# Substitutions in a nanobody modelled against an anti-anti-sigma factor

## The starting design

The target was an anti-anti-sigma factor from the Streptomycetaceae, and the binder was a nanobody of 116 residues. Every structure and binding outcome described here came from computation, not from measurement.

Target sequence: MDAPYSFTCTAEVGDDGILALRPRGDIDIAARSVLTHAQLALRPGLRGVHLDFDAVPFMDTTVLRFLSSLHARCSAFAVPLRITGLRPQHHRLLTLAEYRLPTT

Starting nanobody: EVQLVESGGGLVQAGGSLGLSCSASGLTDDFNVMGWYRQAPGKQREFVARIGFFGVTKYADTVKGRFTISRDNAKNTVYLQMNSLKPEDTAVYYCSSRTLSGRRYWGQGTLVTVSS

Computed backbone of the complex, before any changes:
């Protein structure tokens, strides 16, 4: 069955040295490989990473593994992480998992 | 089927140290809040420490500064390092895991005896 899939994640480094990660679509198990690939753009020397969930209507626990990996990579490269665009459904999931948003 | 298996209990003299571990298997995901409770004979089970998947910790006031909880997410294992042990710490220590849906699982417990 060729169901339309719409999940994408762009990974672009701006002139300010910030890697912008912009997932688009629902985050569930089908998003796992796209998210894994997108974070390969993270490297030492970036001024920061901005993860923007504005285009994500829904997320399940798939996002938790992604966030864990992203934090580990950001910590390893000493690159600050900023997260924006969270909706109420996202906050409920993250609160249940005791995820603390990065302070900026 | 969810299983929590504790290890590391035993007899130790007051002032001593002991490390506990708990391995979880059968969970549908690894994002549970894991922790330790203890129960001395004739007393209610009491909270000791907990740690979330992302490392947020909480401790009972009676153990702060002496006990340290940690976890290894790759191994789905939680650890309790107990230092400066007192006879009052004698209890059966139970591993606990609480799922994101709120369901709680318990291990069978491991005995820690602290002699004066």
């Amino acid at each position: 069955m060729d169901a339309p899939y719409s999940f994408t994640c762009t990974a672009e480094v701006g002139d300010d040295g910030i890697l912008a990660l912009r997932p688009r679509g629902d985050i569930d198990i089908a998003a796992r490989s796209v998210l894994t690939h997108a974070q390969l753009a993270l490297r030492p020397g970036l001024r920061g990473v901005h993860l923007d969930f504005d285009a994500v209507p829904f997320m399940d626990t798939t996002v938790l593994r992604f966030l864990s990996s992203l934090h580990a990579r950001c910590s390893a490269f000493a690159v600050p992480l900023r997260i924006t665009g969270l909706r109420p459904q996202h906050h409920r999931l993250l609160t249940l998992a005791e995820y603390r948003l990065p302070t900026t | 089927e969810v299983q929590l298996v504790e290890s590391g209990g035993g007899l130790v003299q007051a002032g001593g140290s002991l490390g506990l571990s708990c391995s979880a298997s059968g969970l549908t995901d690894d994002f549970n809040v894991m922790g330790w409770y203890r129960q001395a004979p004739g007393k209610q089970r009491e909270f000791v420490a907990r740690i979330g998947f992302f490392g947020v910790t909480k401790y009972a006031d009676t153990v702060k500064g002496r006990f340290t909880i940690s976890r290894d997410n790759a191994k789905n294992t939680v650890y309790l390092q107990m230092n400066s042990l007192k006879p009052e710490d004698t209890a059966v220590y139970y591993c606990s895991s609480r799922t994101l849906s709120g369901r709680r699982y318990w291990g069978q417990g491991t005995l820690v005896t602290v002699s004066s």

Residues are numbered sequentially along each chain, without an antibody numbering scheme. Target residues are always identified as such, and all others belong to the binder.

The starting design sat across two stretches of the target. One was helical and included the target's Thr61, Leu64, Arg65, Leu67 and Ser68. The other ran from the target's helical Leu96 and Ala97 into its loop residues Glu98, Tyr99 and Arg100.

In CDR1, Asp30 formed a salt bridge with target Arg65, while Phe31 lay against target Thr61, Leu64 and Arg65. In CDR2, Arg50 paired with target Glu98, Phe53 rested on target Ser68, and Val56 met target Arg100. Phe54, in the same loop, spanned both stretches by touching target Leu64, Leu67, Ser68 and Tyr99. From CDR3, Leu100 covered target Leu96 and Ala97.

Each candidate was made from, and compared with, the best design so far, called the baseline.

## Asp30→Tyr + Phe31→Met + Arg50→Lys + Val56→Thr

For this variant, the predicted strength of binding shrank sharply. No reliable placement on the target emerged, so the new side chains had no contacts to read. Tyrosine lacks the charge with which Asp30 had engaged target Arg65, and methionine lacks the ring of Phe31. Lysine kept the charge facing target Glu98 in a different geometry, while threonine added polarity beside target Arg100. Any of these could have contributed.

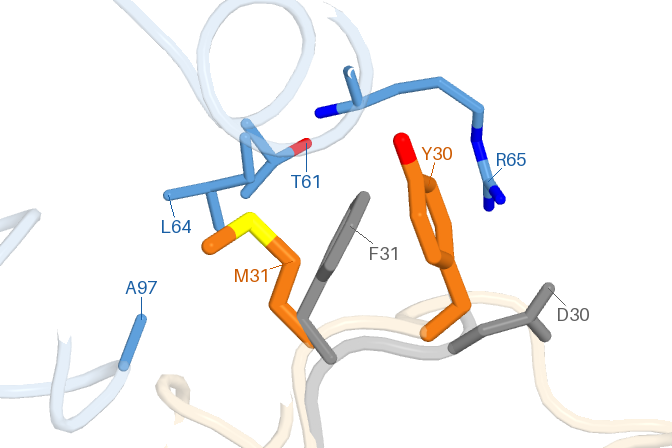
Asp30→Tyr and Phe31→Met laid onto the earlier pose near target Thr61, Leu64, Arg65 and Ala97, with old side chains gray, new ones orange and target residues blue. Here and below, any dashes link polar atoms that lie close in one sampled model; the text follows the consensus of the predictions, so the two can differ.

## Arg50→Trp + Phe54→Tyr

With these two CDR2 substitutions, the binder was predicted to grip the target far worse. Its position became uncertain. Tryptophan could not reproduce the salt bridge from Arg50 to target Glu98, and tyrosine brought a hydroxyl to the largely nonpolar patch around target Leu64 and Leu67. Burying a hydroxyl without a partner is costly, but the two effects could not be separated.

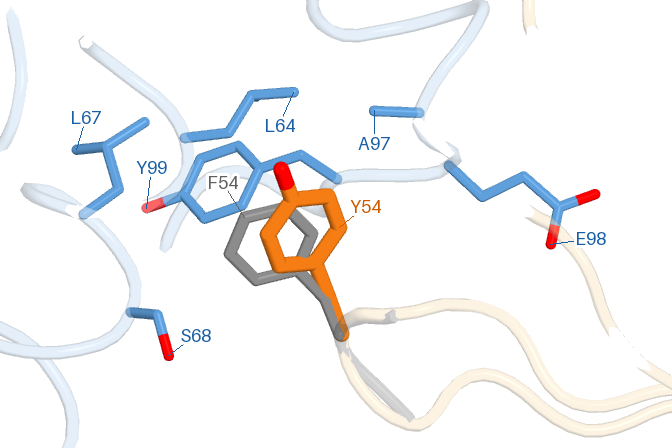
Phe54→Tyr laid onto the earlier pose, among target Leu64, Leu67, Ser68 and Ala97 to Tyr99.

## Asp29→Met

Relative to the baseline, Asp29→Met probably bound about the same, according to the prediction. Asp29, in CDR1, had only grazed target Thr61, and methionine found no lasting partner. Elsewhere, Arg50 settled against target Glu98, and Arg98 in CDR3 gained a salt bridge to that glutamate and a hydrogen bond to the backbone of target Leu96. These additions brought no clear advantage, and the substitution was dropped.

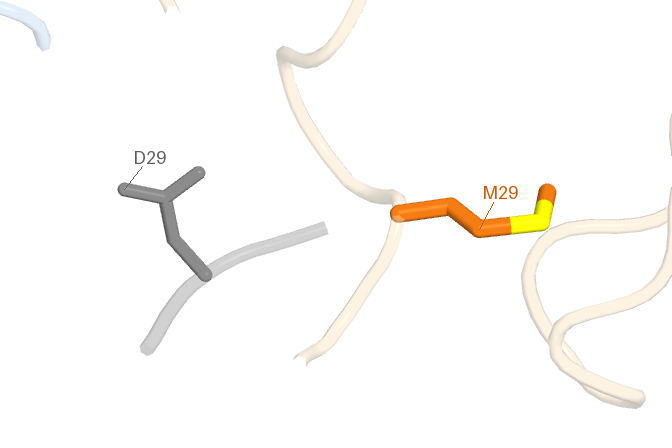
Asp29→Met, with the old binder laid onto the new pose and no target residue near enough to draw.

## Gly52→Ala

For the Gly52→Ala variant, the computed strength of binding persisted. The added methyl group in CDR2 turned a marginal touch on target Glu98 into a packing contact. There was evidently room for it, but so small a surface against a charged residue may have offered little. Glycine was retained.

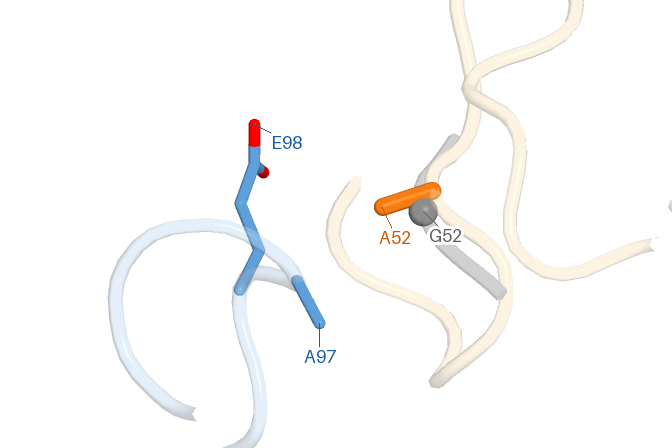
Gly52→Ala beside target Ala97 and Glu98.

## Phe54→Met

With Phe54→Met, the modelled binder gripped the target far worse. The complex no longer had a dependable arrangement, and this time a single substitution was responsible. Methionine is hydrophobic, but it is narrow and flexible where phenylalanine is broad and rigid. The ring was probably needed to cover target Leu64, Leu67 and Ser68 while also reaching target Tyr99.

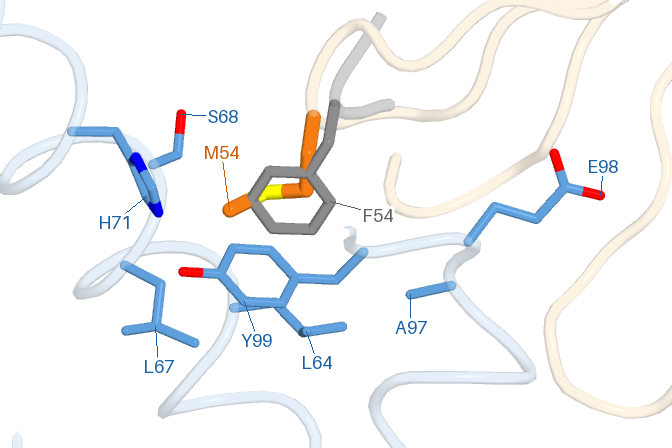
Phe54→Met among target Leu64, Leu67, Ser68, His71 and Ala97 to Tyr99.

## Phe31→Ile + Val56→Asn

Relative to the baseline, this pair was expected to bind about equally well. Ile31 kept the contact with target Leu64 but gave up those with target Thr61 and Arg65. Asn56 replaced simple packing with hydrogen bonds to target Arg100 and the backbone of target Glu98. A polar gain may have offset a packing loss, or both changes may have been small. The starting design remained the baseline.

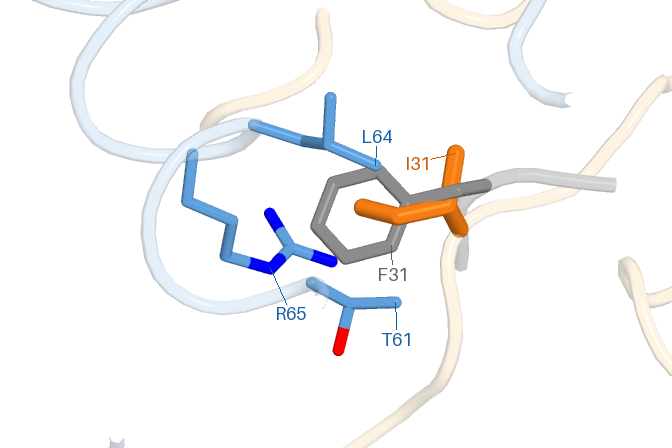
Phe31→Ile near target Thr61, Leu64 and Arg65.

## Phe53→His + Val56→Asn

For this CDR2 variant, the predicted strength of binding grew. Phe53 had merely leaned on target Ser68, whereas histidine, a ring with polar nitrogens, formed a hydrogen bond to it. Asn56 lay against target Arg100 much as valine had. The whole pose also shifted, bringing Arg50 against target Glu98 and giving Arg98 a hydrogen bond to the backbone of target Leu96. This comparison could not divide the credit between the substitutions, and both entered the new baseline.

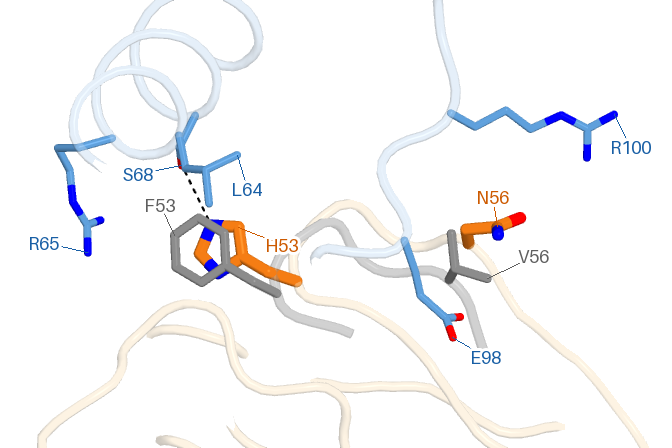
Phe53→His and Val56→Asn, with target Leu64, Arg65, Ser68, Glu98 and Arg100.

## Phe31→Ile + Val33→Arg + Asn56→Trp + Arg98→Leu

With these four substitutions, the binder was computed to hold the target far more weakly. It found no convincing resting place. In the baseline, Arg98 both bonded to the backbone of target Leu96 and formed a salt bridge with target Glu98, and a leucine side chain could do neither. Arg33 offered another charge near that glutamate, but needed much more room than valine. Trp56 added bulk beside target Arg100, and Ile31 removed the ring from target Leu64 and Arg65. No single cause could be assigned.

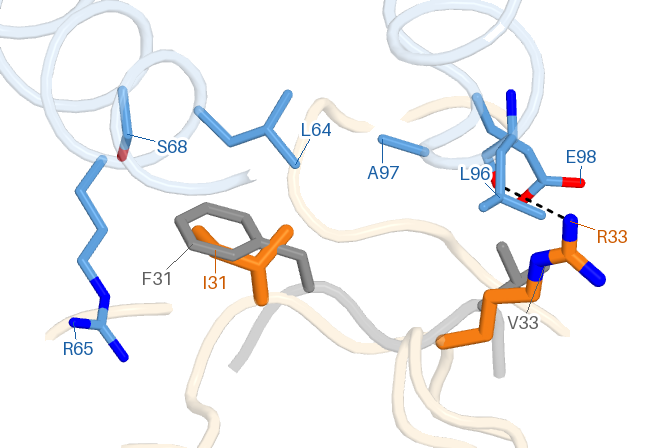
Phe31→Ile and Val33→Arg, with target Leu64, Arg65, Ser68 and Leu96 to Glu98.

## Phe31→Leu + Arg98→Asn

Relative to the baseline, this candidate was predicted to bind far worse. Again the model gave no trustworthy docking. Leucine preserved hydrophobicity at position 31 without the flat face that had met target Leu64 and Arg65. Asparagine can donate hydrogen bonds, but it is short and neutral, making it an unlikely stand-in for Arg98 at target Leu96 and Glu98. Either loss might have sufficed.

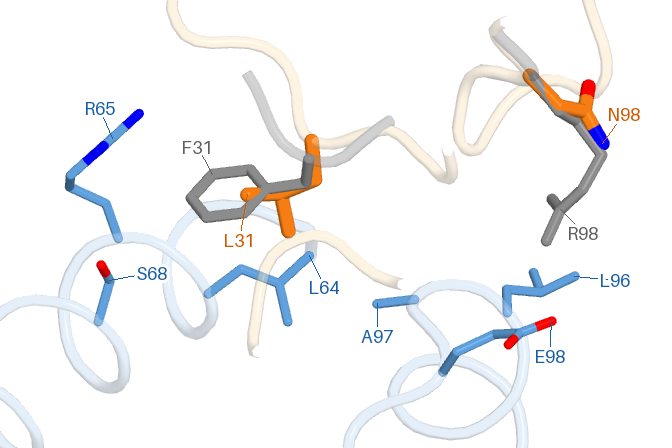
Phe31→Leu and Arg98→Asn laid onto the earlier pose, near target Leu64, Arg65, Ser68 and Leu96 to Glu98.

## Phe31→Ile

For the Phe31→Ile variant, the modelled strength of binding fell steeply. Exchanging the ring on target Leu64 and Arg65 was enough to leave the pose unresolved, so it could also have accounted for the earlier four-substitution result. Yet isoleucine had been tolerated alongside Phe53 and Asn56, in a candidate that differed from this one only at position 53. The shifted pose of the His53 design may have depended more heavily on Phe31.

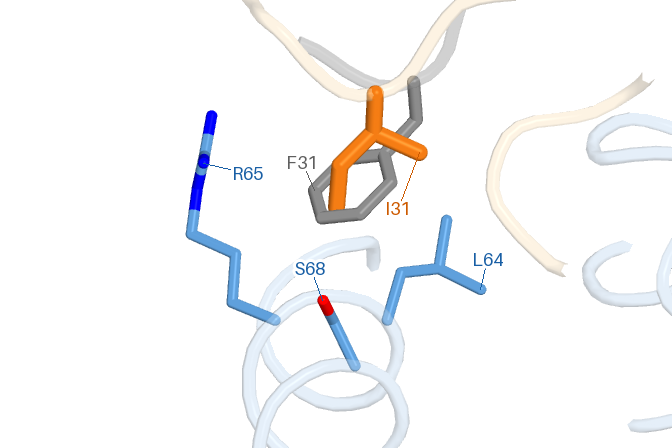
Phe31→Ile beside target Leu64, Arg65 and Ser68.

## Gly102→Leu

With Gly102→Leu, the binder was predicted to grip the target better. Glycine at this CDR3 position had made no persistent contact, whereas leucine reached target Leu96. The likely benefit was the burial of one nonpolar side chain against another, extending the patch begun by Leu100 without sacrificing an existing contact. Leu102 joined the baseline.

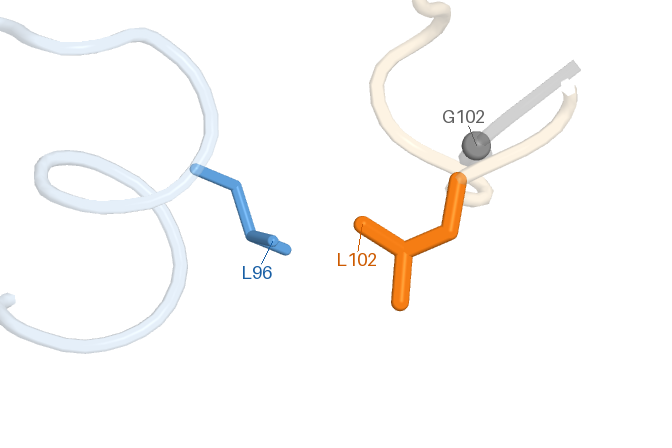
Gly102→Leu next to target Leu96.

## His53→Phe

Relative to the baseline, this reversion was expected to bind worse. His53 had both rested against target Ser68 and hydrogen-bonded to it, while phenylalanine only brushed target Ser68 and Ala97. Because Asn56 stayed in place, the comparison isolated a contribution from histidine, plausibly its ability to pair with the serine. His53 was kept.

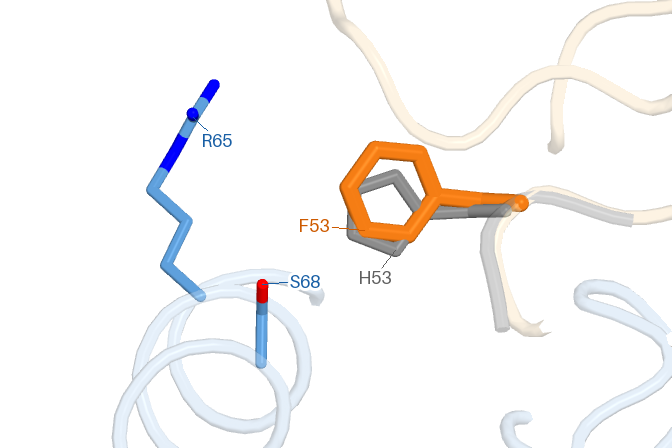
His53→Phe near target Arg65 and Ser68.

## Phe31→Val + Phe54→Leu + Asn56→Tyr + Arg98→Tyr

For this variant, the computed strength of binding dropped greatly. No well-defined complex was obtained. Both rings that had met target Leu64 gave way to smaller aliphatic groups, Tyr56 enlarged the side chain facing target Arg100, and Tyr98 removed a charge partner of target Glu98. The result agreed with the earlier sensitivity at positions 31 and 54, but said little about either tyrosine.

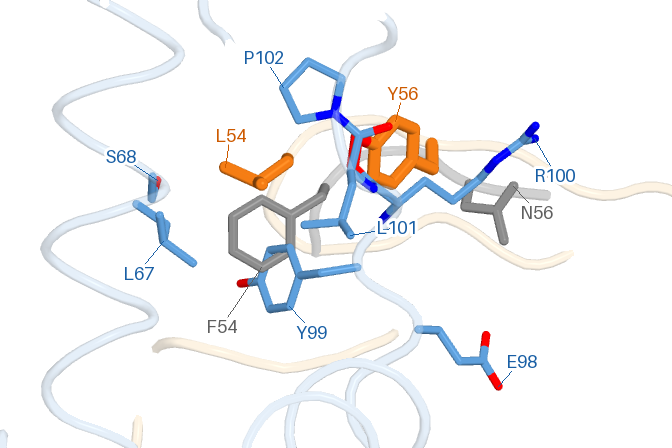
Phe54→Leu and Asn56→Tyr, with target Leu67, Ser68 and Glu98 to Pro102.

## Phe31→Ile + Asn56→Leu

With this pair, the modelled binder held the target much less well. Here a pose survived. Ile31 still touched target Leu64 and Arg65, and Leu56 met target Glu98 as well as Arg100, but His53 lost its packing against target Ser68. These modest differences did not readily explain so large a decline. Isoleucine may have fitted less closely than the ring, or leucine may have suited its charged neighbours poorly.

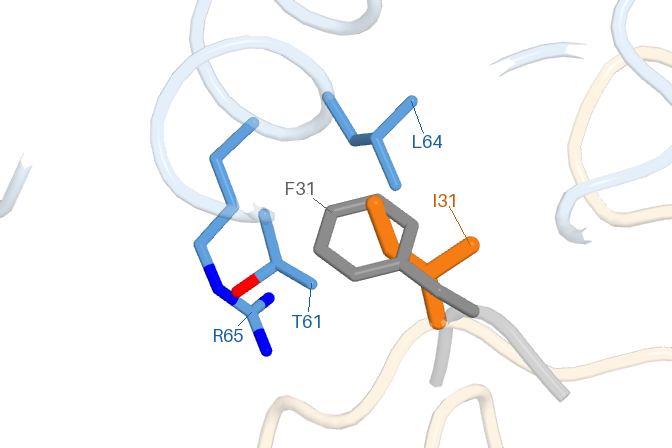
Phe31→Ile with target Thr61, Leu64 and Arg65.

## Thr28→Ile + Val33→Ile + Thr57→Ile + Lys58→Phe

Relative to the baseline, this combination probably bound better, by the prediction. In CDR1, Val33 had touched target Glu98, and the slightly larger isoleucine also reached target Ala97. Positions 28 and 57 had no stable target contact before or after, and Phe58 in CDR2 only skimmed target Glu98, as lysine had. Ile33 therefore offered the most visible explanation, although it was never tested alone and the others might have influenced loop shape. All four were carried forward.

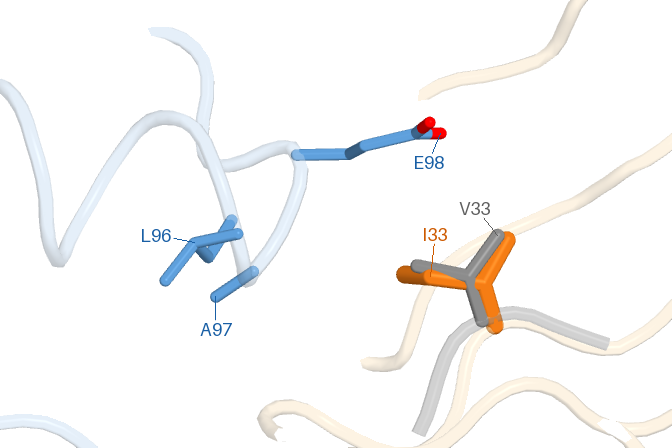
Val33→Ile beside target Leu96, Ala97 and Glu98.

## Asp30→Arg + Phe31→Thr

For this CDR1 variant, the predicted strength of binding shrank drastically. The binder could not be placed with any certainty. Arg30 put a positive charge where aspartate had paired with target Arg65, presumably turning attraction into repulsion. Threonine also replaced the ring on target Leu64 and Arg65 with a small polar group. Either could have caused the decline, and the baseline stood.

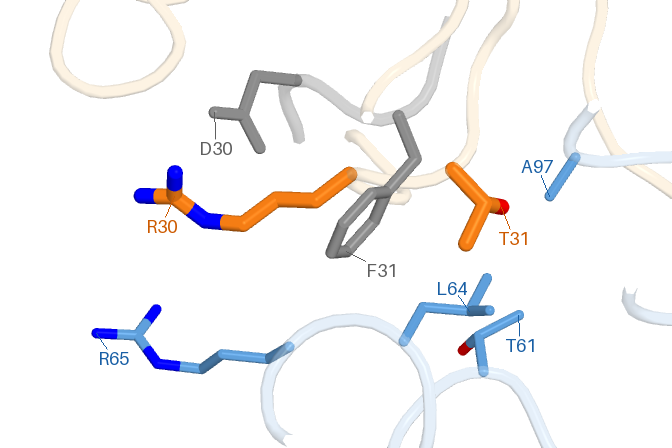
Asp30→Arg and Phe31→Thr near target Thr61, Leu64, Arg65 and Ala97.

## The resulting design

The best design carried Thr28→Ile + Val33→Ile + Phe53→His + Val56→Asn + Thr57→Ile + Lys58→Phe + Gly102→Leu. It was predicted to bind far better than the starting nanobody, and its interface was modelled with confidence.

Final nanobody: EVQLVESGGGLVQAGGSLGLSCSASGLIDDFNIMGWYRQAPGKQREFVARIGHFGNIFYADTVKGRFTISRDNAKNTVYLQMNSLKPEDTAVYYCSSRTLSLRRYWGQGTLVTVSS

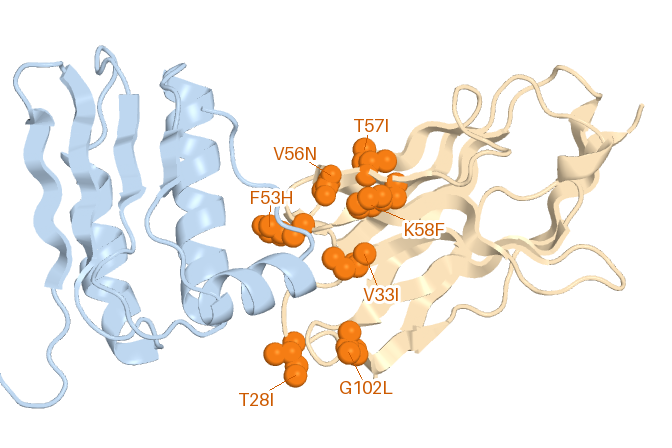
The whole final complex, with the target pale blue, the binder pale orange and the side chains that differ from the start as orange spheres.

## What the target asks of a binder

The predictions favored two phenylalanines on the target's helical surface: Phe31 against its Leu64 and Arg65, and Phe54 reaching from its Leu64, Leu67 and Ser68 to its Tyr99. Single aliphatic replacements were very costly at both positions, although Ile31 was tolerated in one background. Target Ser68 was better served by hydrogen-bonding His53 than by a third phenylalanine.

Around these rings, the favored designs kept complementary charges. Asp30 faced target Arg65, while Arg50 and Arg98 engaged target Glu98, with Arg98 also bonding to the backbone of target Leu96. Candidates that replaced these residues all fared badly, though each carried other substitutions too. Beside target Arg100, the compact Asn56 was retained, and larger residues appeared only in poorly performing combinations.

Target Leu96 and Ala97 suited aliphatic side chains, supplied by Leu100, Leu102 and Ile33, with the clearest evidence for Leu102. Overall, the predictions favored extending this nonpolar coverage while avoiding the loss of either phenylalanine, the salt bridges or the polar partner for target Ser68.